A glutamate on one strand of the target, met by an arginine and two tyrosines of the starting nanobody, is the most distinctive residue of this site. The target is a sortilin N-terminal domain-containing protein from a marine sediment metagenome, and the sequence used may be a single domain of it.

Target sequence: MGYSQTAIPKHFNGTANTTPADVDFSNVSGSILIHNTGVTEDLLVSLDGGANFKTIPSENVLGYDDINLKKVVVKTSTGTTTYEIIITVDE

Starting nanobody (VHH): QVQLVESGGGLVQAEGSLRLSCLVSGDTFSIAYLGWYRQAPGKQREFVARILLSGTTEYADSVRGRFTISKDNSKKTLYLQMGSLQPEDTAVYYCRLAYEGDYWGQGTQVTVSS

Structure prediction before any mutation:
Amino acid sequence: MGYSQTAIPKHFNGTANTTPADVDFSNVSGSILIHNTGVTEDLLVSLDGGANFKTIPSENVLGYDDINLKKVVVKTSTGTTTYEIIITVDE
Amino acid sequence: QVQLVESGGGLVQAEGSLRLSCLVSGDTFSIAYLGWYRQAPGKQREFVARILLSGTTEYADSVRGRFTISKDNSKKTLYLQMGSLQPEDTAVYYCRLAYEGDYWGQGTQVTVSS
Repeated sequence: MGYSQTAIPKHFNGTANTTPADVDFSNVSGSILIHNTGVTEDLLVSLDGGANFKTIPSENVLGYDDINLKKVVVKTSTGTTTYEIIITVDE
Repeated sequence: QVQLVESGGGLVQAEGSLRLSCLVSGDTFSIAYLGWYRQAPGKQREFVARILLSGTTEYADSVRGRFTISKDNSKKTLYLQMGSLQPEDTAVYYCRLAYEGDYWGQGTQVTVSS
């Protein structure tokens, strides 16, 4: 017999360029924070496997609650940018 | 509505110290981008320091080693400890919060006399 698992944040970071790239994580139900840590270029993020992208301007953060995802896709329109992603898993 | 209010600016002699504070209203403080910027007369606003979501701090080269950024989530307050101040640090200092939107404080004047 176990106890309910406490929500544990998972952290990811990397560099995005114009080639779409997967950021894979275990299937999670919870919330996600996506931070474009670059100072110049927009970060584009897809929660639907690369079909549609949301734009996160440089130095800005976008969050989603109530997600059930295995990955997100990241890219830029031009150049490169760095990013952080923090995932909090719900029970 | 997010509001940012800077305080702690003033007149200080060269080699002196000041601590700036930025009190933030609203509930995004702990999960937002937070940074300090400054604008000297006749110049563009420039980056000074920031805290990443990971807690990592980053600084402009001109202030590294002299300034320290920190925050207190329970007080929703962002700080900038400024040491070894020089006349070229004279500027209006702004705090910034970015989470979906982009929010700036009104600024606080720092004047460093020689």

All structures and binding outcomes described here are computed, and none is measured. Residues are numbered sequentially along each chain, without an antibody numbering scheme.

In the starting model, that glutamate, Glu59, contacts binder Tyr33, Tyr37 and Arg96. The binder's CDR3 runs along target residues Asn60 to Gly63, while CDR2 reaches Thr37, Glu84 and a patch formed by Leu33, His35 and Ile86. Each change is made to the best design so far, called the parent, and judged against it.

The A98N variant is predicted to bind the target less tightly than the parent. Ala98, in CDR3, rests against target Asn60, and with asparagine here the binder cannot be placed reliably. A methyl group probably fits where a larger, polar amide does not, and the parent is retained.

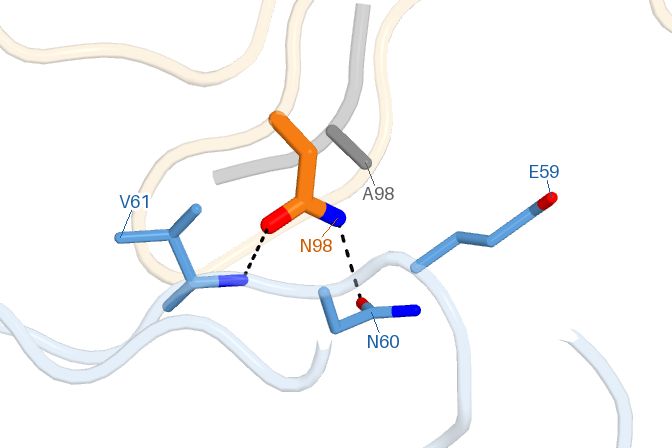
A98N is shown near target Glu59, Asn60 and Val61, with the old side chain in gray, the new one in orange and target residues in blue. Here and below, any dashes link polar atoms that lie close in one sampled model; the text goes by what most predictions agree on, which may be fewer bonds.

R96G, applied to the parent, yields a far looser binder in the prediction. Arg96 of CDR3 lies against target Glu59 and forms a salt bridge with it. Glycine offers neither the reach nor the charged group, which may be why no dependable complex emerges. Arg96 stays.

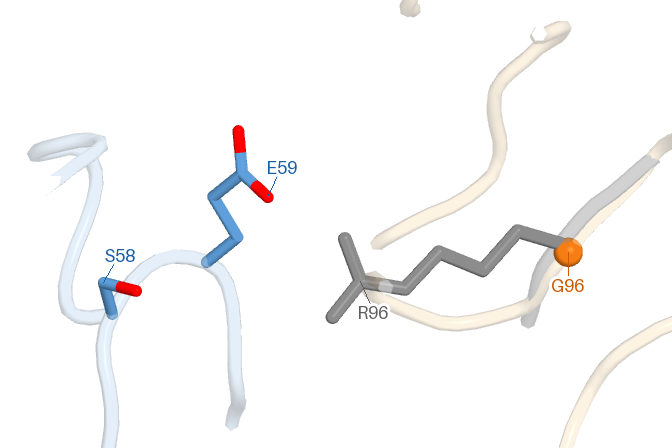
R96G is superimposed on the parent's pose beside target Ser58 and Glu59.

With E100G, predicted binding improves. Glu100 in CDR3 uses its backbone to hydrogen-bond to target Asn60 and to the backbone of Val61, and glycine preserves both bonds. The glutamate's contact with target Leu62 passes to binder Tyr99, which also gains a hydrogen bond to the backbone of target Gly63. The main chain seems to do the work at this position, and shedding the side chain may let the loop settle along the strand. This design becomes the parent.

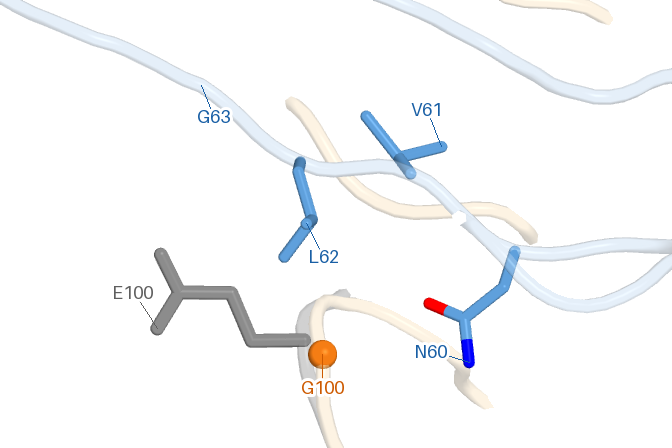
E100G is shown with target Asn60, Val61, Leu62 and Gly63.

With R50L, the binder is expected to hold the target far less avidly. Arg50 in CDR2 donates a hydrogen bond to the backbone of Thr37, in a target loop. Leucine is shorter and has no side-chain donor, so it probably forfeits this anchor, although the variant's position on the target is too uncertain to confirm that. The change is discarded.

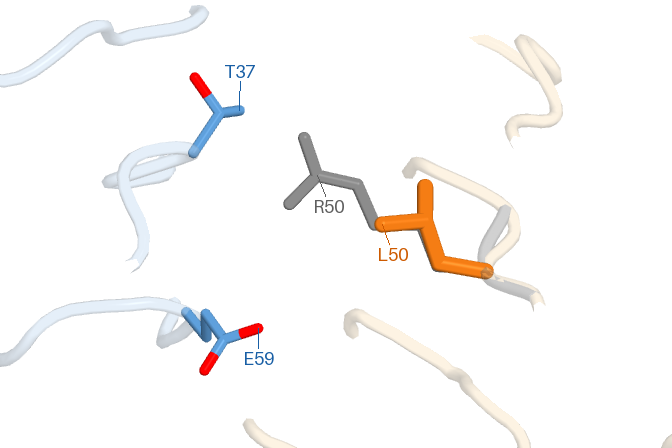
R50L is overlaid on the parent's pose near target Thr37 and Glu59.

If L53R is engineered into the parent, the target is predicted to find it a far looser partner. In the parent, Leu53 of CDR2 nestles among target His35, Val61, Glu84 and Ile86, and its backbone hydrogen-bonds to Glu84. The variant has no well-defined binding mode. This largely nonpolar patch seems a poor place to bury a charge, even with a glutamate nearby, and leucine is kept.

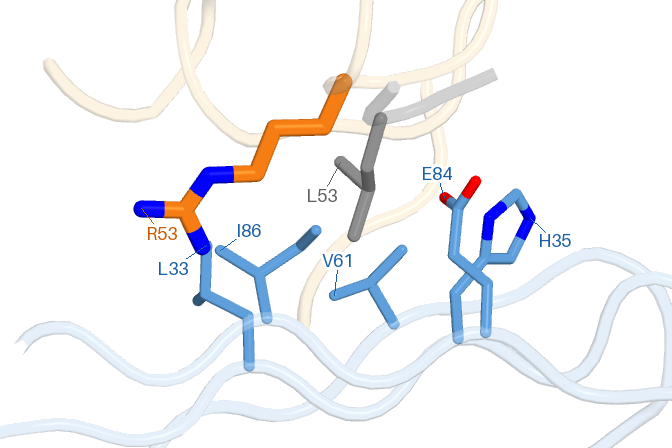
L53R is placed on the parent's pose among target Leu33, His35, Val61, Glu84 and Ile86.

The I31R variant should, by prediction, bind the target more tightly than the parent. Ile31 in CDR1 leans on target Leu33, and arginine keeps that contact while adding a salt bridge to target Asp65. Binder Leu53 also picks up a contact with Leu33. Arginine plausibly suits the spot because its aliphatic stem covers the leucine while its charged tip reaches the acid. I31R is carried forward with E100G.

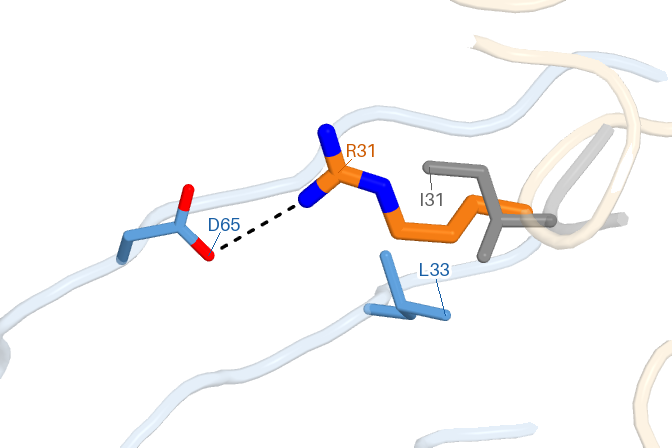
I31R is shown with target Leu33 and Asp65.

R31Y, applied to this new parent, yields a much weaker computed binder. Tyrosine still touches target Leu33 but cannot form the salt bridge with Asp65. Binder Leu53 also loses both its packing and its backbone hydrogen bond with target Glu84. The ring may therefore disturb the neighboring CDR2 as well as removing a charge pair. Arg31 remains.

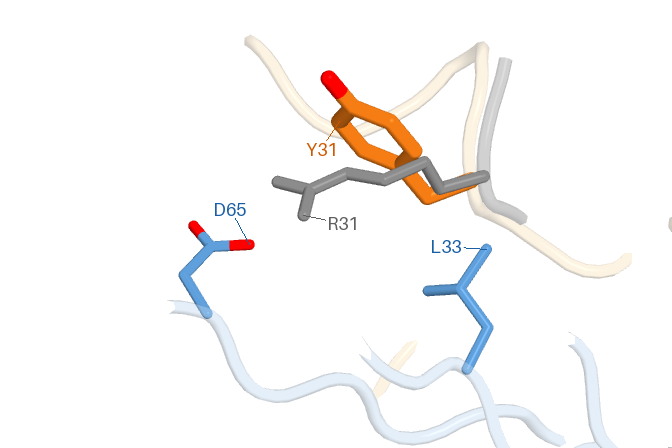
R31Y is shown beside target Leu33 and Asp65.

With R96K, modelled binding weakens sharply. The parent's Arg96 is salt-bridged to target Glu59, and although lysine conserves the charge, the variant finds no convincing placement. Charge alone is apparently insufficient, and the longer reach or flat, multi-donor guanidinium of arginine may be what matters. The parent stands.

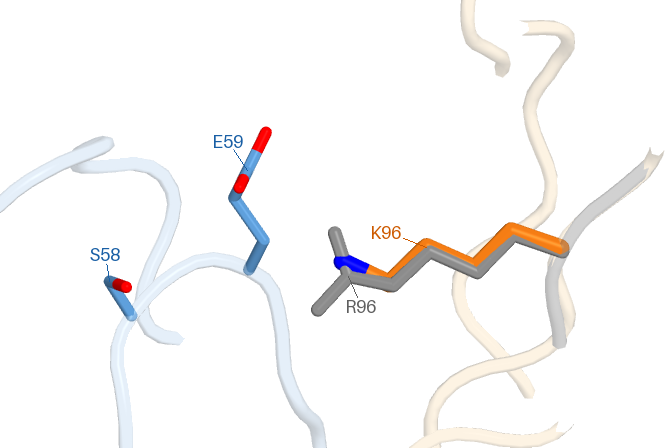
R96K is laid over the parent's pose next to target Ser58 and Glu59.

With G100W, the prediction is that the binder engages the target far less avidly. Gly100 holds CDR3 to target Asn60 and Val61 through main-chain hydrogen bonds, and no trustworthy complex is obtained with tryptophan. A bulky indole could obstruct that close approach or deny the loop a conformation it needs. Glycine is retained.

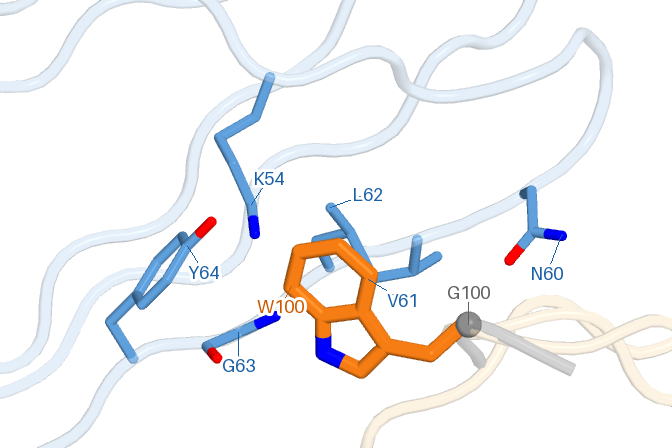
G100W is superimposed on the parent's pose with target Lys54 and the stretch from Asn60 to Tyr64.

If G101D is introduced, the target is expected to find the binder an essentially unchanged partner. Gly101 in CDR3 only grazes target Asn60, and aspartate makes no persistent contact. The hydrogen bond from framework Tyr37 to target Glu59 disappears at no evident cost. A side chain here seems to have little to engage, and the change is not adopted.

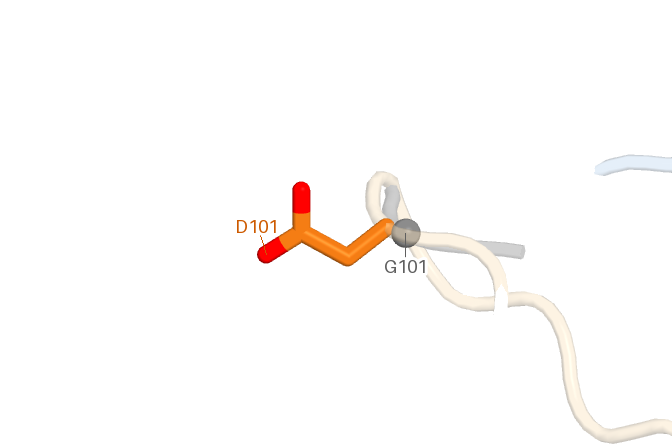
G101D is shown with no target residue close enough to be drawn.

The L53F variant is computed to bind less tightly than the parent. Phenylalanine keeps leucine's contacts with target Leu33 and Ile86 but gives up His35, Val61 and Glu84, including the backbone hydrogen bond. Binder Tyr33 also loses touch with target His35, while Arg96 gains a hydrogen bond to the Glu59 backbone. The patch appears to select for shape as well as hydrophobicity, with a flat ring fitting less well than a branched chain. Leu53 stays.

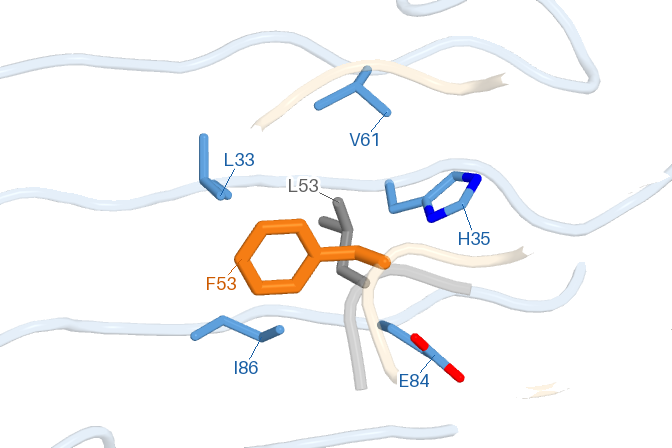
L53F is shown among target Leu33, His35, Val61, Glu84 and Ile86.

Y33I, applied to the parent, gives a far looser predicted binder. Tyr33 in CDR1 lies against target His35 and Glu59 and hydrogen-bonds to the latter, whereas isoleucine contacts His35 and Val61. Binder Arg96 gains a bond to the Glu59 backbone, but Tyr99 loses its hydrogen bonds to target Asn60 and Gly63. One reading is that a β-branched side chain pressing on Val61 unsettles the pairing of CDR3 with that strand. The change is dropped.

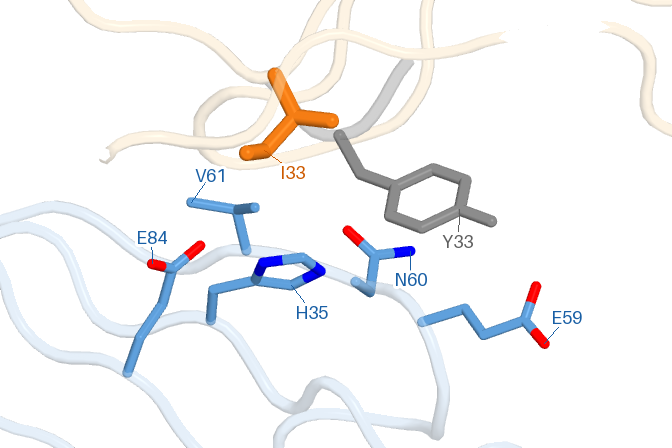
Y33I is shown with target His35, Glu59, Asn60, Val61 and Glu84.

With Y33A, predicted binding improves greatly. Alanine keeps the contact with target His35 and relinquishes those with Glu59. Binder Arg96 gains a hydrogen bond to the Glu59 backbone and the Gly101 backbone gains one to target Asn60, though Tyr99 loses its bond to Gly63. Isoleucine produces the same Arg96 gain and Gly63 loss, so these cannot explain the opposite outcomes. More likely, a small residue leaves CDR3 room to close on Asn60, which now bonds to the backbones of Tyr99, Gly100 and Gly101. Y33A joins I31R and E100G in the parent.

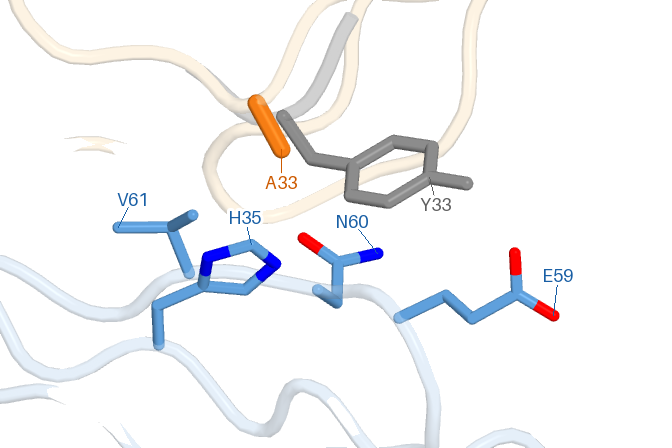
Y33A is shown with target His35, Glu59, Asn60 and Val61.

With R96T, the modelled binder grips the target far less avidly. In this parent, Arg96 engages target Glu59 through packing, a salt bridge and a hydrogen bond to its backbone. Threonine is neutral and probably too short to stand in for it, and the variant's orientation on the target is unresolved. Arginine is again retained.

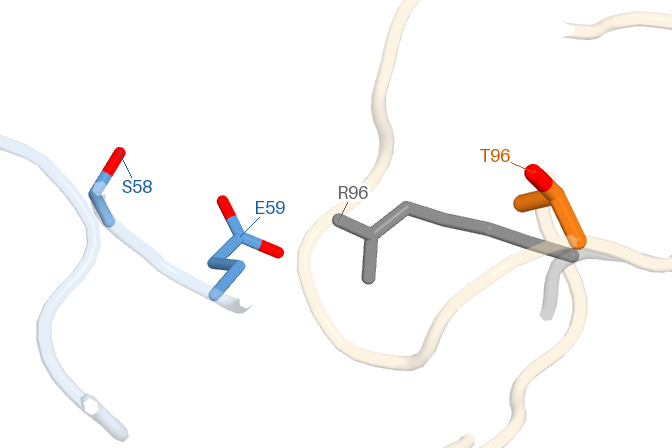
R96T is overlaid on the parent's pose beside target Ser58 and Glu59.

If L53E is built into the parent, the target is predicted to find it a much looser partner. Leu53 spans target Leu33, His35, Val61, Glu84 and Ile86, whereas the glutamate variant yields no credible bound arrangement. A carboxylate here would presumably have to shed water in a nonpolar setting while facing the like charge of Glu84. The parent is unchanged.

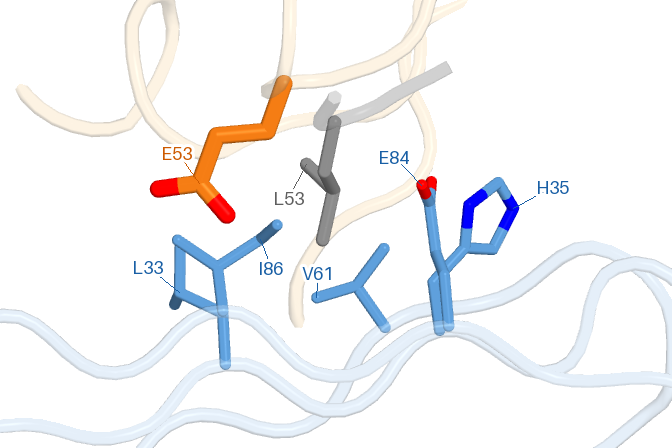
L53E is laid onto the parent's pose among target Leu33, His35, Val61, Glu84 and Ile86.

The D102S variant is expected to bind the target about as well as the parent. Aspartate and serine at this CDR3 position both merely brush target Asn60. Target Glu59 loses its hydrogen bond from binder Tyr37 and its salt bridge with Arg96, and the contacts do not explain why this costs so little. The change is not carried forward.

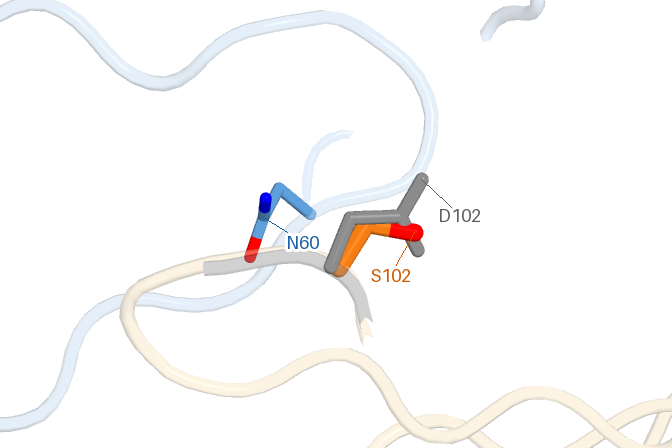
D102S is shown near target Asn60.

The best design overall is I31R+Y33A+E100G. It is predicted to bind far better than the starting nanobody, and its interface is modelled with confidence.

Final sequence: QVQLVESGGGLVQAEGSLRLSCLVSGDTFSRAALGWYRQAPGKQREFVARILLSGTTEYADSVRGRFTISKDNSKKTLYLQMGSLQPEDTAVYYCRLAYGGDYWGQGTQVTVSS

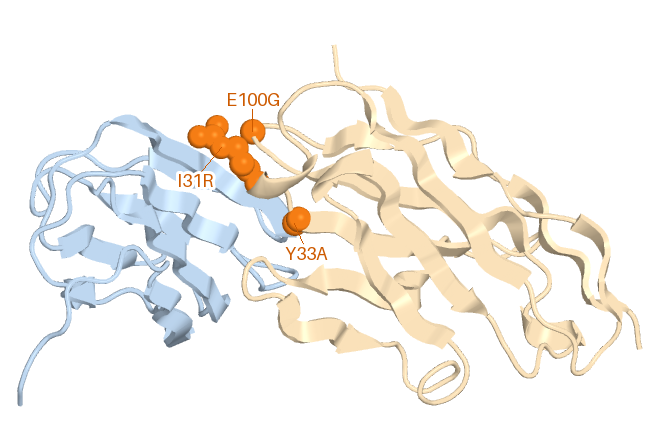
The whole final complex is shown with the target in pale blue, the binder in pale orange and the changes I31R+Y33A+E100G as orange spheres.

Taken together, the predictions favor a binder that sets arginines around a closely fitted nonpolar contact. Binder Arg96 faces target Glu59, and lysine, threonine and glycine all fall far short there, although the salt bridge alone may not account for its value. Arg50 reaches the backbone of target Thr37, and Arg31 both covers target Leu33 and pairs with Asp65. The patch formed by target Leu33, His35, Val61 and Ile86 prefers a medium-sized aliphatic residue, Leu53, with the adjacent Glu84 held by hydrogen bonds from the Leu53 backbone and from Ser54.

The predictions also favor small side chains where the binder's main chain approaches target Asn60 and Val61: alanine at binder positions 33 and 98 and glycine at 100, with Tyr99 lying over target Val61 and Gly63. Positions 101 and 102 tolerate the single change tried at each. What the models disfavor is either charge or an aromatic ring at 53, added bulk at 98 or 100, isoleucine or tyrosine at 33, and the loss of arginine at 31, 50 or 96.